User: What chemical problem does this site pose for an antibody? The target is a clostridial protein containing a putative MazG NTP pyrophosphohydrolase catalytic core domain.

Target sequence: MDKKSQEFKNLIYDLANGSLDLAHFPVAESKYVENEYEEGKLCSNLYSEMRDAYDRICTRLGKSDQEDRDVEIIINNLLDIGKYLSMKMYDYGYLFSTNKI

Starting antibody Fv: VH: EVQLVQSGAEVKKPGESLKISCKGSGYTSTPSLIGWVRQMPGKGLEWMGVINLDLGDTRYSPSFQGQVTISADKSISTAYLQWSSLKASDTAMYYCARQALPSPTFSNRELKIVWGKGTTVTVSS VL: QSVLTQPPSASGTPGQRVTISCSGSSSNIESSYVYWYQQLPGTAPKLFIYRNNERPSGVPDRFSGSKSGTSASLAISGLRSEDEADYYCAALDKSEQRGVFGTGTKVTVL

The predicted pose of the binder on its target:
């Protein structure tokens, strides 16, 4: 398996992100990669705090559907930046652990 | 929309080979995991195995290891389920399923699973 | 081989609450997310509950999931005739590294 491929990194990211239905689509890597969104973990707590803050903002803005385009852009761009940087950190981790630098 | 199109119903005799397909279409994201589920007449759902279309890796339920072959053609987004020698006990409905992975958005962490309509396989003397 | 055990049937009259149990082990239900599928006669299964207690868009809020220890439960409140179907739980079994389905429960609306 090419552990440097984008496809492998996507799989590892999705495992860590809790995005996969492992009951239906089990993968061997789930033995080693923890779901960071499990109840009580940091990412789960931060997501809950973000949801609560988003709801409060929408209430103050009078958004009856509890949605706001500008808040969605802010949050989603931060999530995209985080995903991009996590992929780069994987590449650097691979580089430094497998090459003598 | 993500859709899974399964090949048509099959009527076969014991000992014949068979290869059925599950083709994905519409928007797709990675990883592309296709699972196979058997349902014998009047029975429950049985997980058979899974393939990653992007990486080619497969996993089988122990009950199906060596009994069927799961394969894929990545270039046409298609997974296959194949028997080299059918048995009457292979008579069943065969479903494929795929997770439609969301883009990493705050409001789109919903898990979506797409199922094919199924392929009926009948094996009788 | 690990098996998730469900009652073979459950029934109620319209408006009643019906619950379906799903019994497993520490290697599956206790340690992994639980999923529930509805299967109407002659159709493919449809996801009704994921991650123990979450509903996909389009699933009525009268469907709810819960989990305690090695057991999970699907509850249907305000039972309707369209709820008559087979229901399956599912989870990853970590010791066997495979998905497992429950034995299935046929819900009948009287």
């Amino acid at each position: 398996m090419d552990k440097k491929s984008q496809e492998f990194k996507n799989l590892i990211y999705d495992l860590a992100n809790g995005s996969l239905d492992l009951a239906h689509f089990p993968v061997a890597e789930s033995k080693y990669v923890e779901n960071e969104y499990e109840e009580g973990k940091l990412c789960s707590n931060l997501y809950s705090e973000m949801r609560d803050a988003y709801d409060r903002i929408c209430t103050r803005l009078g958004k009856s559907d509890q949605e706001d385009r500008d808040v969605e852009i802010i949050i989603n761009n931060l999530l995209d930046i985080g995903k991009y940087l996590s992929m780069k950190m994987y590449d650097y981790g691979y580089l430094f652990s497998t090459n003598k630098i | 929309e993500v859709q899974l199109v399964q090949s048509g119903a099959e009527v076969k005799k014991p000992g014949e080979s068979l290869k059925i397909s599950c083709k994905g279409s519409g928007y797709t994201s990675t990883p592309s995991l296709i699972g196979w589920v058997r349902q014998m007449p009047g029975k429950g759902l049985e997980w058979m195995g899974v393939i990653n279309l992007d990486l080619g890796d497969t996993r089988y339920s122990p009950s199906f290891q060596g009994q069927v072959t799961i394969s894929a053609d990545k270039s046409i987004s298609t997974a296959y389920l194949q028997w080299s020698s059918l048995k009457a006990s292979d008579t069943a409905m065969y479903y494929c399923a795929r997770q439609a992975l969301p883009s990493p958005t705050f409001s789109n962490r919903e898990l979506k699973i797409v199922w094919g309509k199924g392929t009926t396989v009948t094996v009788s003397s | 081989q690990s098996v998730l055990t469900q009652p073979p049937s459950a029934s109620g009259t319209p408006g009643q609450r019906v619950t379906i149990s799903c019994s497993g082990s520490s290697s599956n239900i206790e340690s992994s997310y639980v999923y529930w599928y509805q299967q109407l006669p002659g159709t493919a299964p449809k996801l009704f509950i994921y991650r123990n207690n979450e509903r996909p868009s389009g699933v009525p809020d009268r469907f709810s999931g819960s989990k305690s220890g090695t057991s999970a439960s699907l509850a249907i409140s305000g039972l309707r005739s369209e709820d008559e179907a087979d229901y399956y739980c599912a989870a990853l079994d970590k010791s066997e590294q495979r998905g497992v389905f429950g034995t299935g429960t046929k819900v009948t609306v009287l």

Model: The site mixes greasy and charged groups. A target loop presents hydrophobic L20, F25 and V27 alongside acidic D21, while the helices carry both acids and aromatics. A binder has to cover the nonpolar surface without stranding polar groups.

All structures and binding outcomes here are predictions, with no measured affinities behind them. Numbering runs sequentially along each chain, and each step is compared with the best design so far, the template.

User: What happens with heavy-chain P31→T/S107→L and light-chain Q97→N?

Model: This step is expected to help, and it becomes the template. In CDR-H1, P31 only rests against target L11, D14 and L20, whereas threonine hydrogen-bonds to D14 through both side chain and backbone, which proline cannot do. In CDR-H3, L107 trades serine's hydrogen bond with target E72 for packing against R51, Y54 and E72. Light-chain N97 gains a hydrogen bond to the target's V27 backbone. Any of these could contribute.

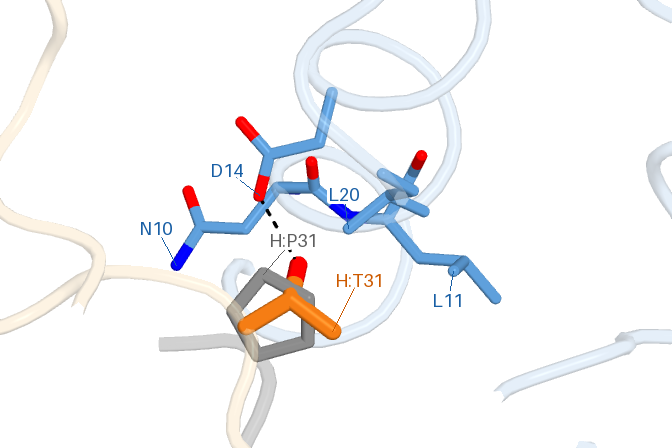
Heavy-chain P31→T near target N10, L11, D14 and L20, with the old side chain gray, the new one orange and target residues blue. These views use one predicted model apiece and draw its polar contacts as dashes; a bond that most other predictions lack is treated as absent in the text.

User: And heavy-chain L111→N/I113→R with light-chain N97→S?

Model: The calculation strongly disfavors them. Heavy-chain R113 forms a salt bridge with target D21, but N111 gives up leucine's packing on that residue, and light-chain S97 loses the bond to target V27. The new charge pair apparently cannot make up for the rest.

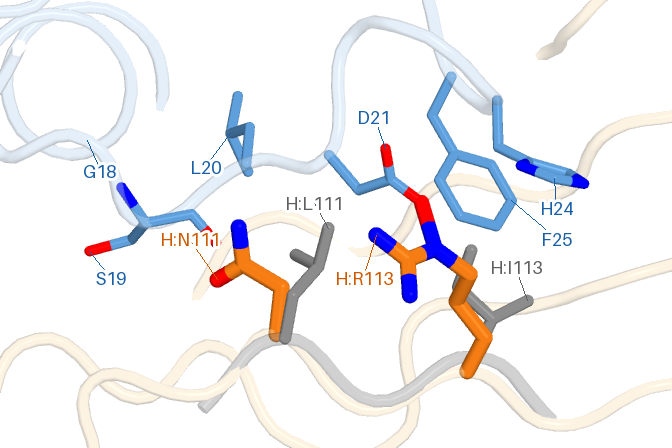
Heavy-chain L111→N/I113→R beside the target's G18 to D21 stretch, H24 and F25.

User: What about heavy-chain R98→S/S103→N with light-chain R51→S?

Model: They make little difference in silico, so the template stays. Neither heavy-chain position engages the target much, before or after. Light-chain R51 loses its hydrogen bond to the target's G18 backbone, which suggests that bond is dispensable.

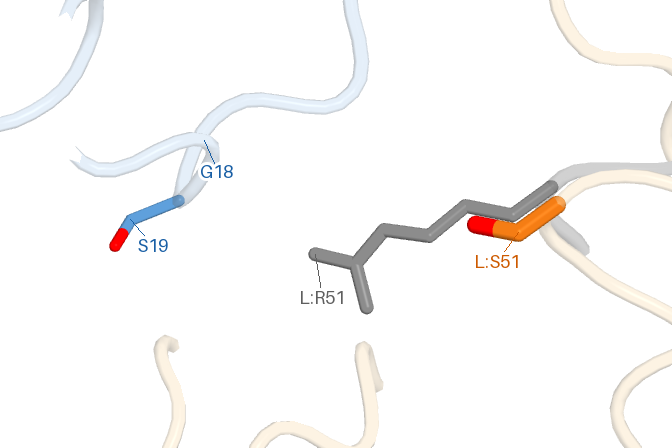
Light-chain R51→S near target G18 and S19.

User: How does heavy-chain D57→T/P104→R fare?

Model: It outperforms the template in silico and is carried forward. In CDR-H2, D57 sits close to target E29, acid against acid. Neutral threonine removes that likely repulsion and lies against target M1. Position 104 has no lasting contact as proline or arginine, so charge relief is the more visible explanation, though the edits are not separated.

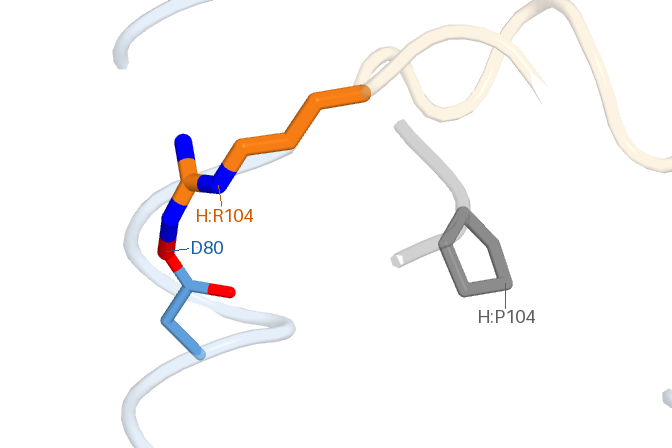
Heavy-chain P104→R with target D80, the old binder overlaid on the new pose.

User: And heavy-chain T105→P alone?

Model: The predicted outcome is essentially unchanged, and the edit is not kept. Threonine has no stable target contact in this template and proline only grazes target Y47, so little seems to be at stake.

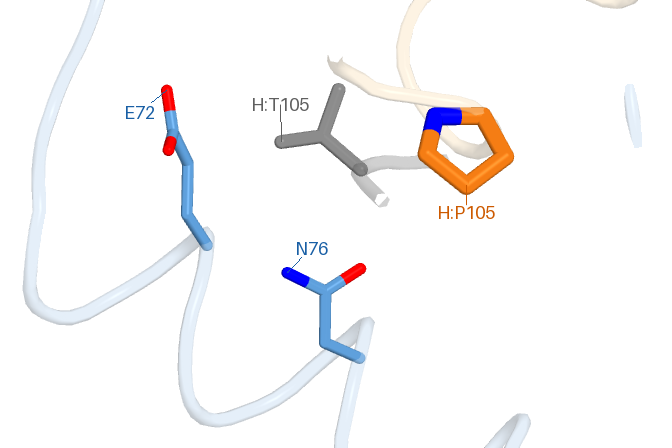
Heavy-chain T105→P near target E72 and N76.

User: What does heavy-chain R104→L do?

Model: It is expected to hurt. Leucine gains packing against target S19, where arginine has no persistent partner, while heavy-chain L107 loses touch with target R51. Arginine may suit this acidic target or the loop's shape better, but the contacts do not settle it.

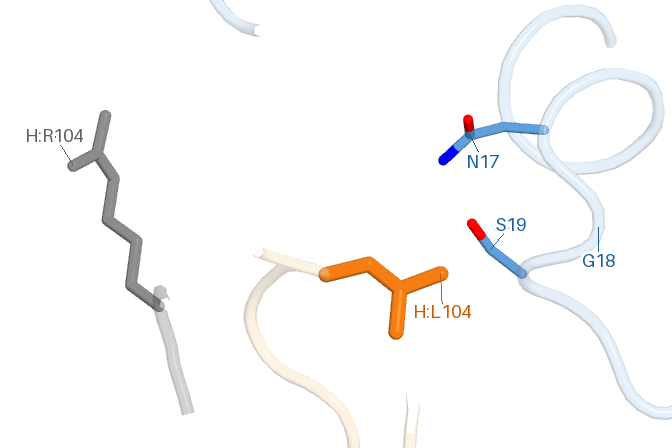
Heavy-chain R104→L near target N17, G18 and S19, the old binder overlaid on the new pose.

User: What of heavy-chain T31→L/T105→S/F106→Y?

Model: This combination underperforms in silico. L31 still meets target L20 but loses threonine's hydrogen bonds to D14 and the N10 backbone. Y106 bonds to target D80, yet gives up phenylalanine's backbone bond to Y47 and its packing on I75. Position 105 stays out of contact, so the losses at 31 and 106 are the likelier causes.

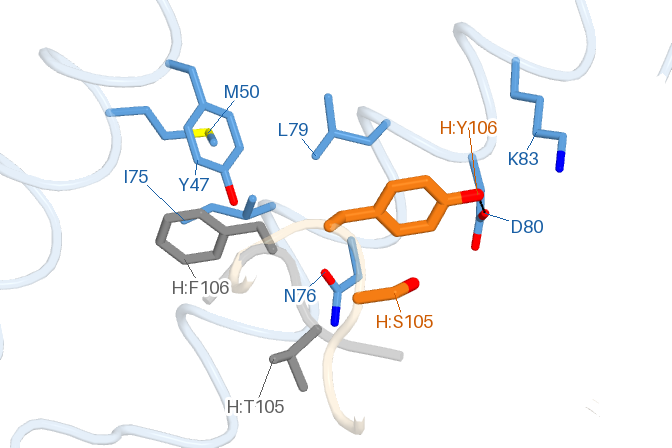
Heavy-chain T105→S/F106→Y with target Y47, I75, N76, L79 and D80.

User: And heavy-chain Q99→K with light-chain Y35→M/N52→E?

Model: They are heavily disfavored by the calculation, which finds no reliable binding arrangement. In the template, heavy-chain Q99 hydrogen-bonds to the target backbone at S19 and D21 and nestles against L20 and F25. Light-chain Y35 covers target D21 and A23, while light-chain N52 has no regular partner. Burying a lysine in place of the glutamine could be costly, but the new contacts cannot be read.

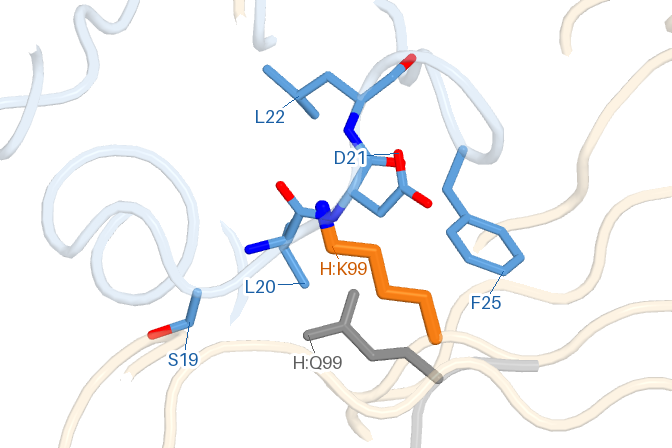
Heavy-chain Q99→K near target S19, L20, D21 and F25, the variant overlaid on the earlier design's pose.

User: What about heavy-chain I34→S?

Model: The calculation favors it, making this the new template. Both side chains merely brush target F25, so the effect is probably indirect. Heavy-chain W47 shifts from target P26 onto H24 and F25, and heavy-chain L111 gains target L20. A smaller residue may let its neighbors settle around the target loop.

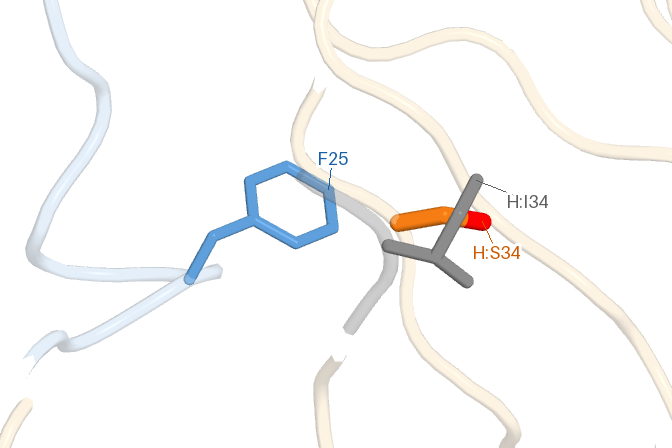
Heavy-chain I34→S near target F25.

User: How about heavy-chain T30→E/I113→N?

Model: The pair is expected to hurt. N113 hydrogen-bonds to target D21 but abandons isoleucine's packing on H24 and F25, rings that plausibly prefer a nonpolar partner. Position 30 stays peripheral, although its neighbor T31 loses its backbone bond to target D14 and its contact with L20.

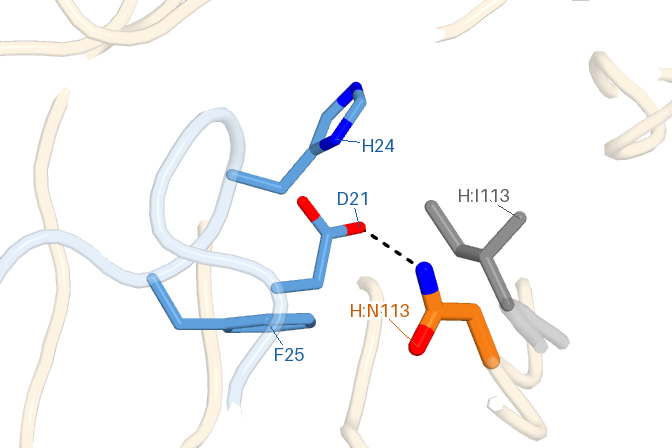
Heavy-chain I113→N near target D21, H24 and F25.

User: And heavy-chain Q99→F/L107→W/I113→Y?

Model: These underperform by a wide margin in silico. W107 spreads from target Y54 onto Y47, M50, R51 and I75, and Y113 bonds to target D21 while leaving H24. F99 still lies against the target loop but lacks glutamine's hydrogen bonds to its backbone. Added aromatic surface seems a poor exchange for that polar fit, though no edit is isolated.

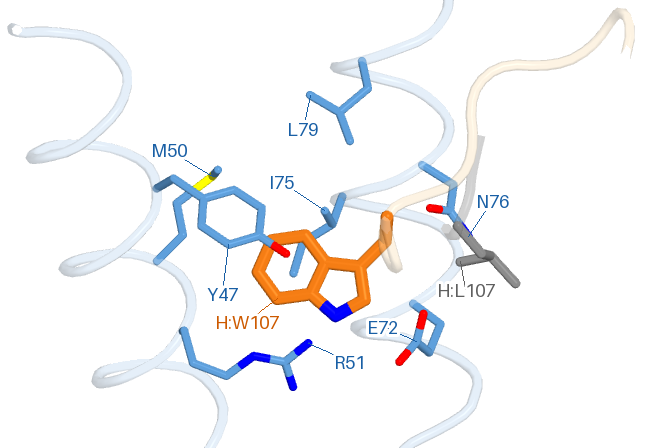
Heavy-chain L107→W among target Y47, M50, R51 and I75, the old binder overlaid on the new pose.

User: What happens with heavy-chain L33→F?

Model: It is expected to hurt badly. Phenylalanine keeps leucine's contacts with target L20, F25 and V27 and adds L11. However, heavy-chain T31 loses target L20 and its backbone bond to D14, and heavy-chain W47 slips off target F25. The ring may be too bulky for this hydrophobic patch.

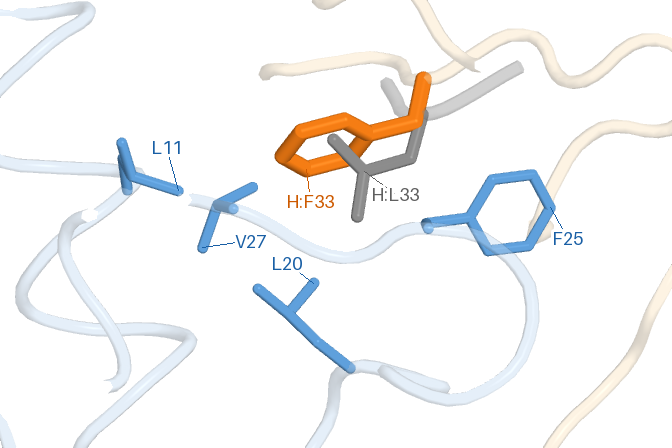
Heavy-chain L33→F among target L11, L20, F25 and V27.

User: What about heavy-chain T31→F/V50→S/Q99→N?

Model: The set is strongly disfavored by the calculation. F31 loses threonine's hold on target D14 and L20. The shorter N99 still bonds to the target backbone at D21 but no longer at S19. S50 stays against target F25, offering less nonpolar surface than valine. Each could share the blame.

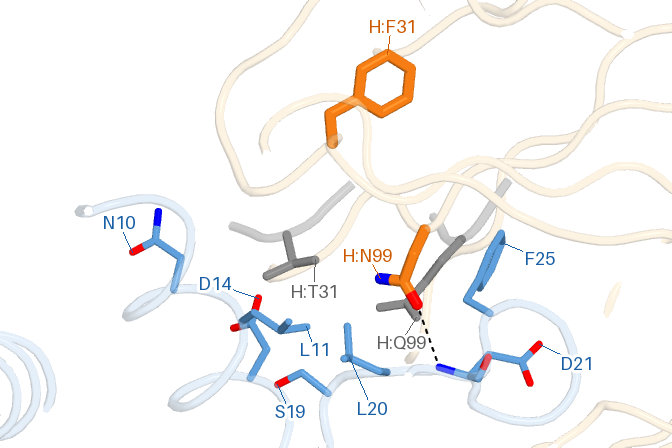
Heavy-chain T31→F/Q99→N near target D14, S19, L20, D21 and F25.

User: And heavy-chain R59→W/R98→K?

Model: In silico, they fall far short of the template. W59 lies on target P26, whereas arginine lies on V27, and position 98 only skims target F25 either way. Heavy-chain T31 also loses its hydrogen bonds to target D14, so the bulky indole may shift the fit well beyond CDR-H2.

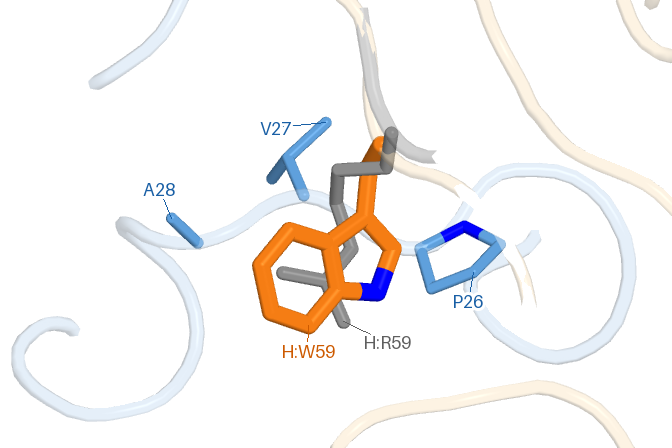
Heavy-chain R59→W near target P26, V27 and A28.

User: How does heavy-chain T31→I with light-chain R98→H do?

Model: It is expected to hurt considerably. Isoleucine is branched like threonine and still touches target L20, but it has no hydroxyl, and the bonds to D14 vanish. Light-chain position 98 has only glancing contact with target P26 before and after, which points to heavy-chain 31 without proving it.

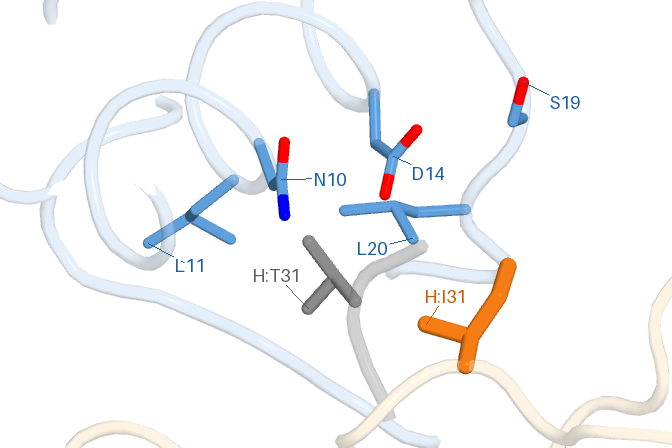
Heavy-chain T31→I near target N10, L11, D14 and L20.

User: And heavy-chain S34→W?

Model: The calculation disfavors it sharply. Tryptophan, like serine, hardly meets target F25, but heavy-chain W47 loses that residue, and heavy-chain F106 and L111 lose target E72 and S19 respectively. With serine also favored over isoleucine, bulk here probably disturbs the surrounding antibody structure.

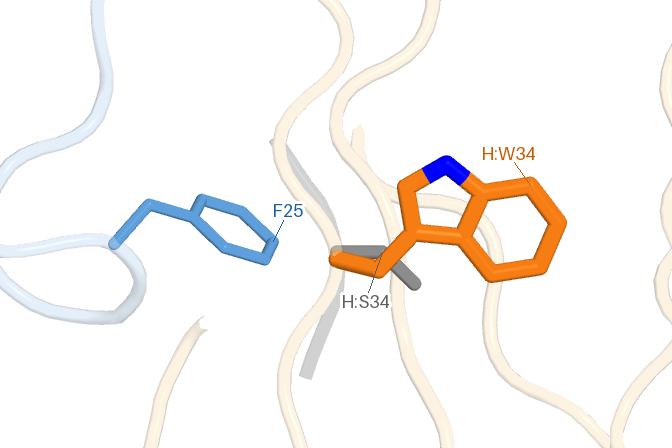
Heavy-chain S34→W near target F25.

User: Which design comes out best, and what does this target want?

Model: The best carries heavy-chain P31→T/I34→S/D57→T/P104→R/S107→L and light-chain Q97→N. It far outperforms the start in silico, with a confidently modelled interface.

Final sequence: VH: EVQLVQSGAEVKKPGESLKISCKGSGYTSTTSLSGWVRQMPGKGLEWMGVINLDLGTTRYSPSFQGQVTISADKSISTAYLQWSSLKASDTAMYYCARQALPSRTFLNRELKIVWGKGTTVTVSS VL: QSVLTQPPSASGTPGQRVTISCSGSSSNIESSYVYWYQQLPGTAPKLFIYRNNERPSGVPDRFSGSKSGTSASLAISGLRSEDEADYYCAALDKSENRGVFGTGTKVTVL

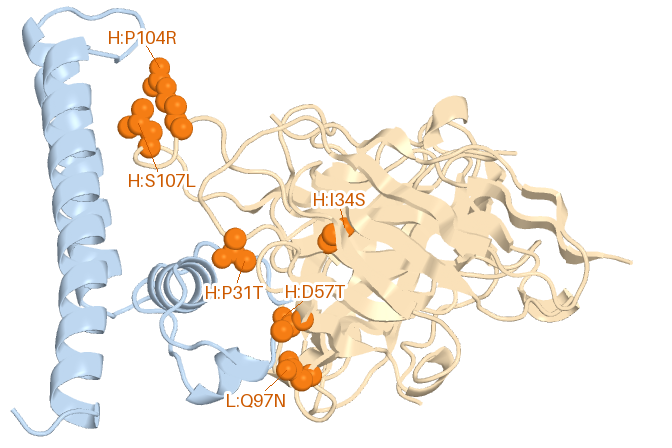
The whole final complex, with the target pale blue, the binder pale orange and side chains that differ from the start as orange spheres.

The predictions favor a close fit around the target loop from S19 to V27. Heavy-chain L33, W47, V50, L111 and I113 supply nonpolar cover, with L33 preferred over a larger aromatic. Heavy-chain Q99 offers an amide long enough to bond to the target backbone at both S19 and D21, and light-chain N97 does likewise at V27.

On the helices, the favored design pairs the small hydroxyl side chain of heavy-chain T31 with target D14, and sets hydrophobic heavy-chain F106 and L107 against target Y54. Heavy-chain K74 pairs with target E7, and heavy-chain R109 reaches target N17, Y37 and Y47, though no step edits either.

Elsewhere in the heavy chain, the predictions favor a small residue at 34, a neutral one at 57 near target E29, and arginine over leucine at 104. They argue against hydrophobic replacements at 31, added bulk at 33, 34 or 59, and exchanging Q99 or I113 for new contacts, although only the verdicts at 33, 34 and 104 rest on single edits.